# Side-chain changes in a minibinder against biotin carboxyl carrier protein

The target is the biotin carboxyl carrier protein of acetyl-CoA carboxylase.

Target sequence: MSQQPSQHTIQAPFPGVFYRRPAPDQAPFVEPGQRVEADTVIGLIEVMKQFCELKAEAAGTIVSIEVEDEAVVEAGQPLAILETAP

Starting binder sequence: QSVIAQFVEVVAREKTKEAFFDFMEEHADDKEFQRYFTLFIKALKEKDYDEALRVLEEALGGDKAAVEKLLLFIAENGDPESGRIIFARLRAQ

Structure prediction before any mutation:
């Protein structure tokens, strides 16, 4: 064990509408406390009816989701915090 | 050569979802582009098509040809209903 766990912020890559779930009647992609891998989808950004998958980009555990479902987000806006293992 | 003018040329030429998202990520740090784009997204979410048109015209300096190119991209590639409504409003001016 050479390093302590660190936090990584998953940010919006561009403006759009953020979705926590694939559809209104489905469970969220991830929940706080859930372990994820780099390729785990954590949400969607919608831009003019085009949907972009947001991936965790690192293995770790979801600490928090920083925005409400269906919120308009800006580029660079924090969407989720991930605790990564060194 | 504003980032917004470059955007219109890219989407008119490439006409793909990938080119659209790539451009948006590449220019995430351009505050003017991001501001107008955010305003446009908010207007579309609220179905405020007069505001959506106003934002595009302001962003493109009143260049109706450039506005038309962007609206055609929207209508063909993602949001045909919004694209057609806004296009009709542009033409009614």
């Amino acid at each position: 064990m050479s390093q302590q766990p660190s936090q990584h912020t998953i940010q919006a890559p561009f403006p759009g509408v953020f979705y926590r779930r694939p559809a209104p009647d489905q469970a969220p992609f991830v929940e706080p406390g859930q372990r994820v891998e780099a390729d785990t989808v954590i949400g969607l950004i919608e831009v003019m009816k085009q949907f972009c998958e947001l991936k965790a980009e690192a293995a770790g555990t979801i600490v928090s989701i920083e925005v409400e479902d269906e919120a308009v987000v800006e580029a660079g806006q924090p969407l989720a915090i991930l605790e990564t293992a060194p | 050569q504003s980032v917004i003018a470059q955007f219109v040329e890219v989407v008119a030429r490439e006409k793909t979802k990938e080119a659209f998202f790539d451009f948006m990520e590449e220019h995430a740090d351009d505050k003017e582009f991001q501001r107008y784009f955010t305003l446009f997204i908010k207007a579309l979410k609220e179905k405020d098509y007069d505001e959506a048109l106003r934002v595009l015209e302001e962003a493109l300096g009143g260049d109706k040809a450039a506005v038309e190119k962007l609206l055609l991209f929207i209508a063909e590639n993602g949001d045909p209903e919004s694209g057609r409504i806004i296009f009709a409003r542009l033409r009614a001016q």

Every structure and binding outcome here is predicted from a computed model of the interface, not measured.

## Trial 1: D79Q

The change D79Q reduces predicted binding relative to the starting binder, which serves as the first parent sequence. D79 sits in a binder loop and rests against the target's K49. Glutamine is longer and uncharged, and the variant cannot be placed on the target with confidence. Losing a negative charge beside a lysine is a plausible cause, though there are no reliable new contacts to inspect. D79 stays.

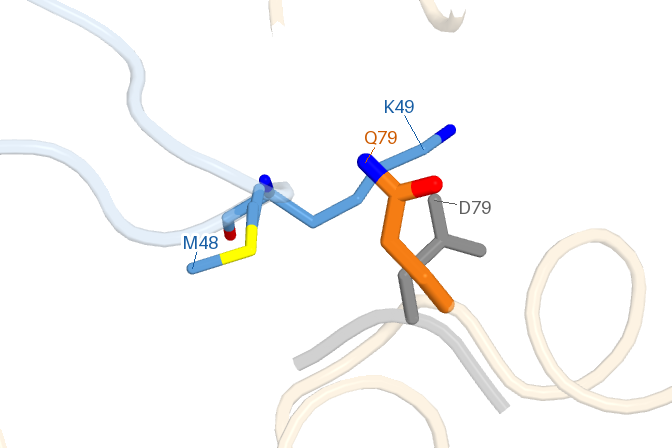
D79Q is shown with the old side chain in gray, the new one in orange and the target's M48 and K49 in blue. These views use one predicted model apiece and draw its polar contacts as dashes; only those that persist from model to model count as bonds in the text.

## Trial 2: F21L

With F21L, in helix 2, predicted binding is unchanged. The phenylalanine ring lies across the target's F14, V47, Q50 and C52, whereas the smaller leucine reaches only F14. Meanwhile, binder K17 gains a hydrogen bond to the backbone of target F51, and binder F20 meets target Q50. These additions may offset the lost packing. The parent sequence keeps F21.

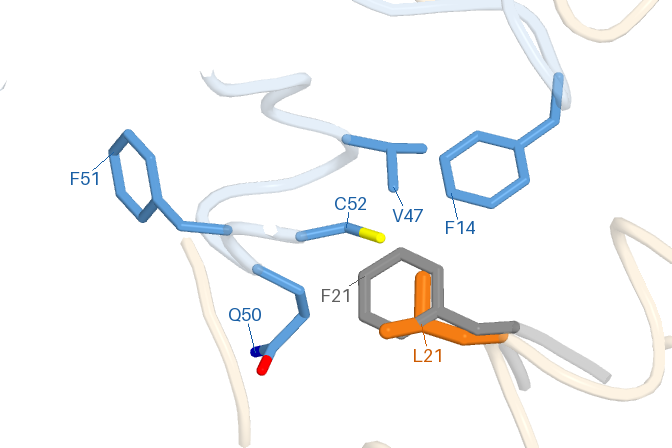
F21L is shown with the target's F14, V47, Q50, F51 and C52.

## Trial 3: M24F

M24F, a turn further along helix 2, leaves predicted binding about the same. Methionine leans on the target's F14, and so does the phenylalanine that replaces it. Either hydrophobic side chain seems able to cover this spot, with no evident benefit from pairing aromatic rings. The change is not carried forward.

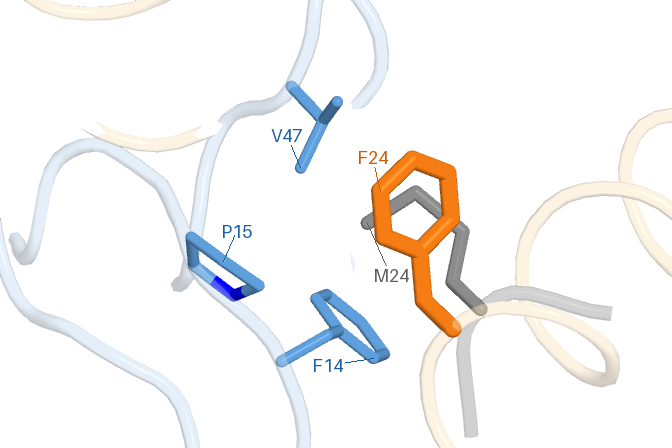
M24F appears beside the target's F14, P15 and V47.

## Trial 4: L44F

Predicted binding is unchanged by L44F in helix 3. Leucine sits against the target's M48, but the bulkier phenylalanine only grazes it, and binder K42 loses its contact with target V72. Neither contact appears decisive in this setting, and a larger side chain evidently need not pack more closely. L44 remains.

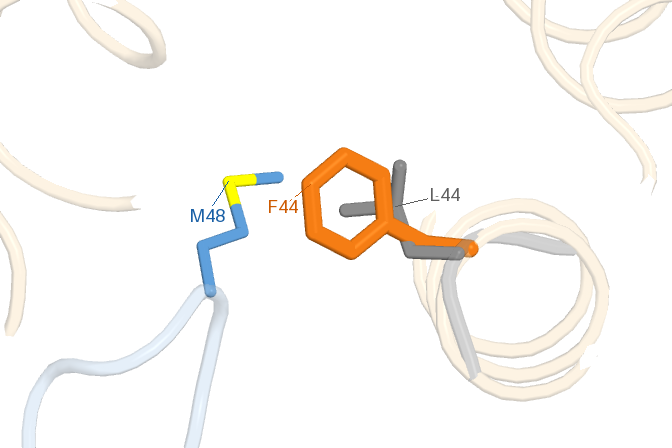
L44F is drawn with the target's M48.

## Trial 5: E25R

The charge reversal E25R improves predicted binding. Glutamate at this helix 2 position touches the target's P13 and F14, while arginine touches F14 alone, so the contacts do not account for the gain by themselves. One possibility is that a long, positively charged side chain suits an aromatic neighbor better than a carboxylate does. E25R becomes part of the parent sequence.

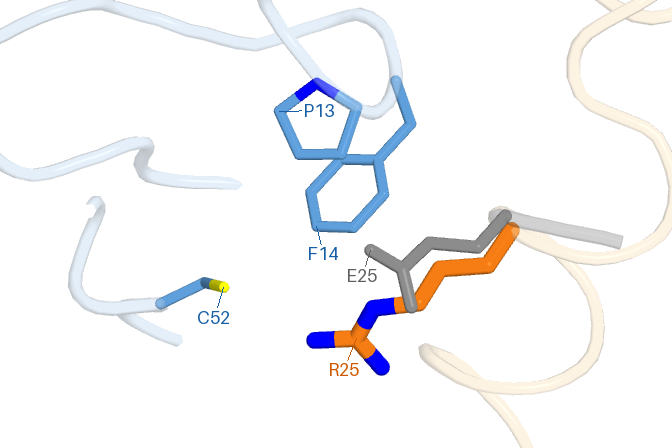
E25R is shown near the target's P13, F14 and C52.

## Trial 6: F21R

When the new parent sequence receives F21R, predicted binding is reduced. The helix 2 phenylalanine covers a largely nonpolar patch formed by the target's F14, V47, Q50 and C52, and with arginine no dependable arrangement of the complex emerges. Since leucine is tolerated here, the likely problem is the cost of burying a charge, more than the loss of the ring. F21 is retained.

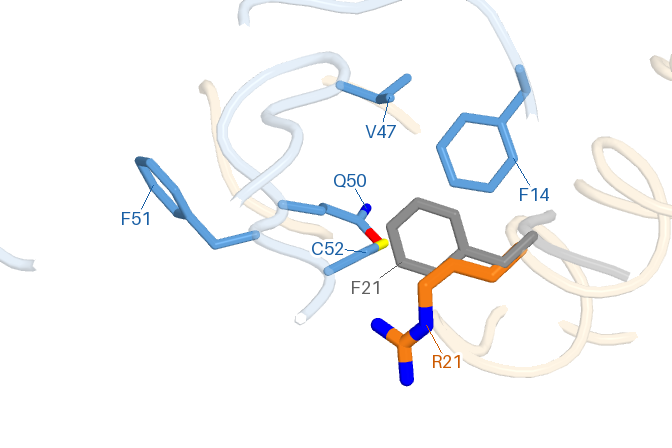
F21R appears with the target's F14, V47, Q50, F51 and C52.

## Trial 7: Y36H

Y36H makes no appreciable difference to predicted binding. Although it lies in helix 3 among interface residues, neither tyrosine nor histidine keeps up a contact with the target, which probably explains why the swap is neutral. The parent sequence keeps Y36.

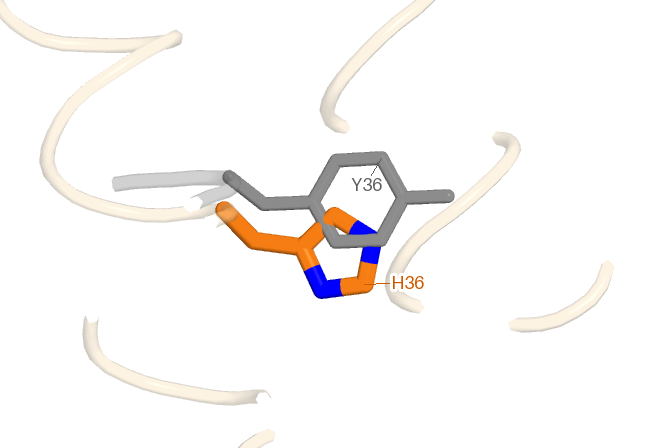
Y36H is shown with no target residue near enough to be drawn.

## Trial 8: Q34V

After Q34V, also in helix 3, predicted binding stays level. In the parent sequence, glutamine lies against the target's P15, and valine touches the target's A75 instead. Elsewhere, binder F7 meets target M48 and binder K45 meets target V72. The added contacts bring no net advantage, so a busier interface is not necessarily a better one. The change is set aside.

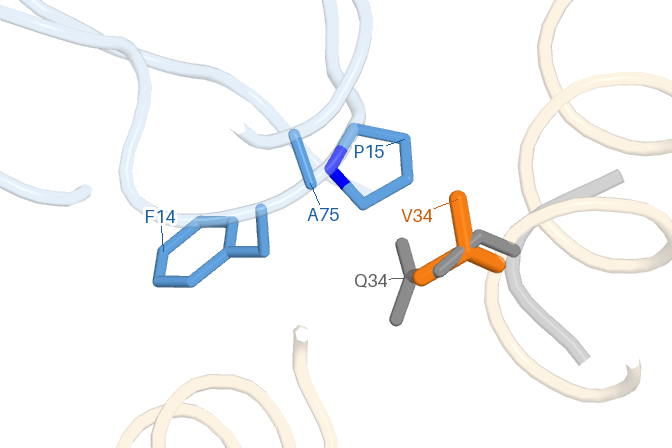
Q34V is drawn alongside the target's F14, P15 and A75.

## Trial 9: D79T

Predicted binding is reduced with D79T. The loop aspartate adjoins the target's K49, while the threonine variant yields no trustworthy model of the complex. Threonine is close to aspartate in size but neutral and branched near the backbone. Together with D79Q, this suggests that polarity alone cannot stand in for aspartate, and D79 is kept.

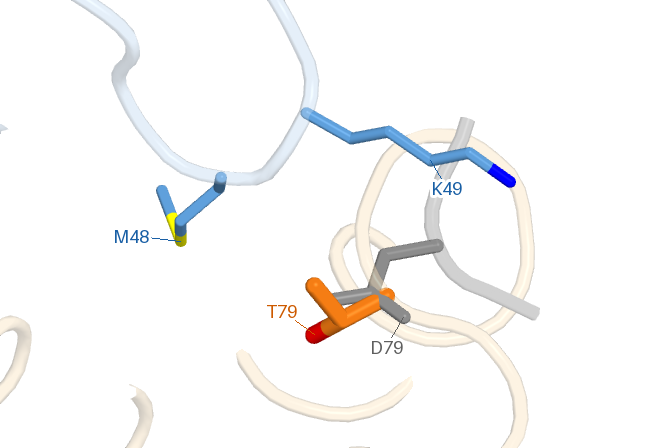
D79T is shown by the target's M48 and K49.

## Trial 10: I41Q

I41Q, in helix 3, reduces predicted binding. Isoleucine fits against the target's G16 and V47, and with glutamine the binder's placement becomes uncertain. Glycine has no side chain, so it leaves room for a hydrophobic group to settle close to the target's backbone beside the valine. An amide there would probably give up water without finding good hydrogen-bond partners. I41 stays.

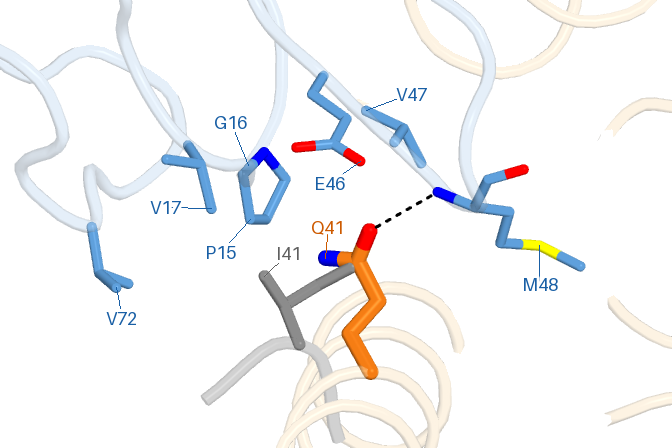
I41Q appears among target residues including P15, G16, V17 and V47.

## Trial 11: Q34N

Predicted binding is greatly improved by Q34N. Where glutamine touches the target's P15, asparagine settles against the target's A75 and forms a hydrogen bond to its backbone. Binder M24 also gains contact with target V47, and binder T38 with target E74.

Asparagine carries the same amide as glutamine on a chain one carbon shorter, which may let helix 3 sit more snugly against this target loop. Valine is also short but brings no gain, so compactness and polarity together seem to matter. Q34N joins E25R in the parent sequence.

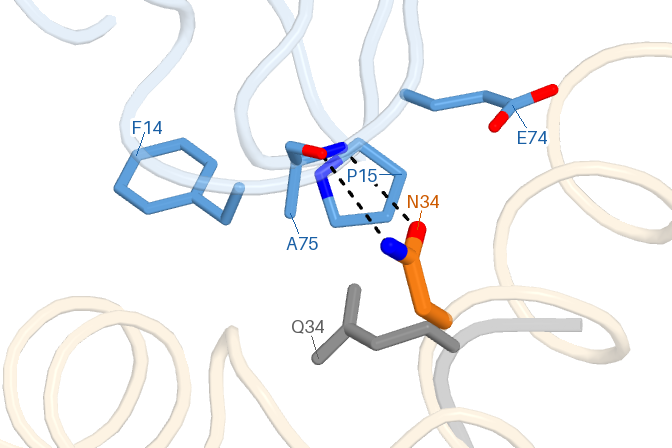
Q34N is shown with the target's F14, P15, E74 and A75.

## Trial 12: F37M

F37M gives improved predicted binding. The helix 3 phenylalanine spans the target's P15, V47 and M48, and methionine keeps only P15. Around it, however, binder N34 and I41 gain contact with target P15, and binder L70 reaches target M48. A slimmer, more flexible side chain may allow the surrounding residues to fit better than the rigid ring does. F37M is carried forward.

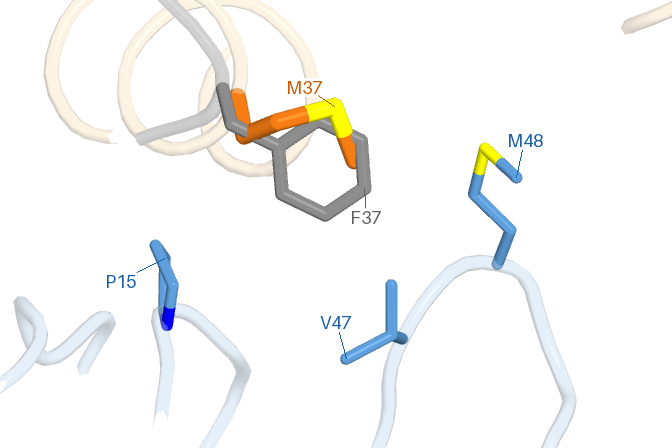
F37M is drawn next to the target's P15, V47 and M48.

## Trial 13: D79G

Removing the loop side chain with D79G reduces predicted binding. Aspartate's contact with the target's K49 disappears, and glycine makes no lasting contact in its place. Binder I41 also loses target V47, and binder F73 loses target M48. Binder N34 shifts from target P15 to target A75, with a hydrogen bond to that backbone, but this apparently does not compensate. Glycine may loosen the loop as well as removing its charge. The change is dropped.

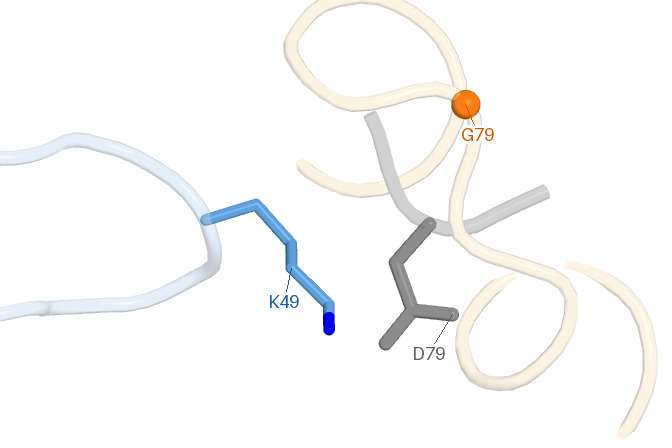
D79G appears with the target's K49.

## Trial 14: N34T

With N34T, predicted binding is essentially unchanged. In the current parent sequence, which includes M37, asparagine rests on the target's P15, and threonine does likewise. The binder's M37, T38 and K42 lose their respective contacts with the target's P15, E74 and V72, at no evident cost.

Threonine is compact and polar, so its tolerance fits the earlier reading of this helix 3 position. It also cautions against crediting the whole Q34N gain to asparagine's particular hydrogen bond. N34 remains.

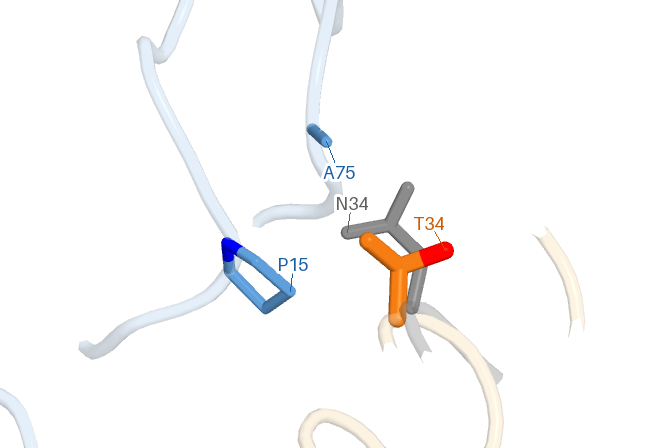
N34T is shown beside the target's P15 and A75.

## Trial 15: D79E

The change D79E leads to reduced predicted binding. Glutamate preserves both the loop's negative charge and its contact with the target's K49, but the longer chain brings that charge close to the target's E46. Repulsion between the acids is a likely explanation, and a new contact between binder M37 and target M48 does not rescue the variant. Reach appears to matter here along with charge, and D79 stays.

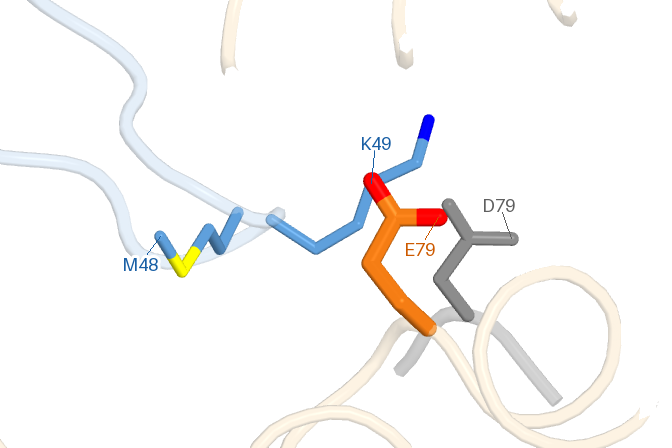
D79E is drawn near the target's M48 and K49.

## Trial 16: F20M

F20M, in helix 2, improves predicted binding. Phenylalanine contacts the target's V47, M48 and Q50, and methionine holds on to V47 and Q50 while releasing M48. Binder K17 now lies against target Q50, and binder N34 leaves target P15 to rest on target A75 and hydrogen-bond to its backbone. As with F37M, the benefit may come from a flexible side chain letting other parts of the interface settle. The change is kept.

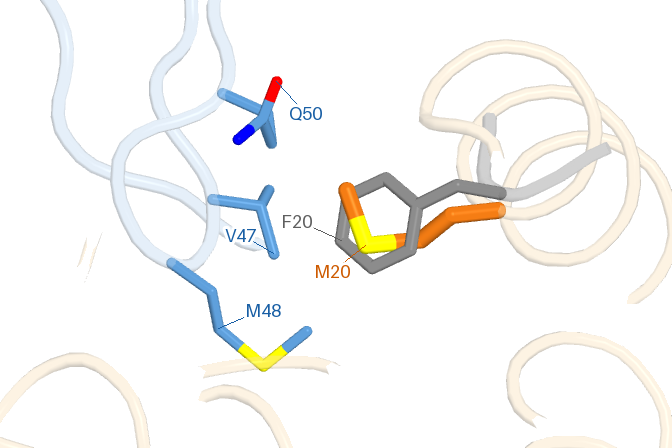
F20M is shown with the target's V47, M48 and Q50.

## The resulting design

The best design combines F20M, E25R, Q34N and F37M. Its predicted binding is greatly improved over the start, and its interface is modeled with confidence.

Final binder sequence: QSVIAQFVEVVAREKTKEAMFDFMREHADDKEFNRYMTLFIKALKEKDYDEALRVLEEALGGDKAAVEKLLLFIAENGDPESGRIIFARLRAQ

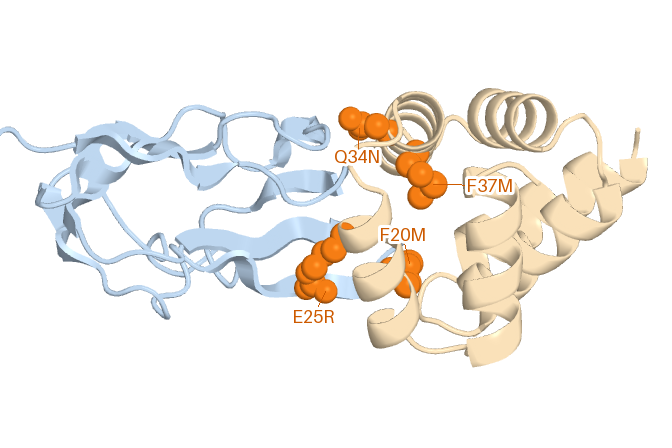
The whole final complex is shown with the target in pale blue, the binder in pale orange and the side chains that differ from the start as orange spheres.

## What this target wants from a binder

The predictions favor a hydrophobic face, built from binder helices 2 and 3, over the target's F14, P15, G16 and V47. Binder positions 21 and 41 appear central to it: phenylalanine or leucine serves at 21, and isoleucine at 41. Methionine is preferred to phenylalanine at binder positions 20 and 37, while either suits 24. In the final model, the binder's F7, F40, L70, F73 and I74 provide nonpolar surroundings for the target's M48.

Around this core, the predictions favor carefully sized polar side chains. Binder position 34 does best with a compact polar residue near the target's P15 and A75, with asparagine giving a large gain and threonine matching it where tried. Arginine is preferred to glutamate at binder position 25, beside target F14. At binder position 79, beside target K49, aspartate outperforms every replacement tried. The final model also has hydrogen bonds involving backbone atoms between binder K17 and target F51 and between binder N77 and target Q50, though no trial changes those binder residues.

The predictions argue against a charge at binder position 21, a polar amide at 41, and either neutralizing the acid at 79 or extending it toward the target's E46. Extra aromatic bulk at binder positions 24 and 44 offers no predicted benefit.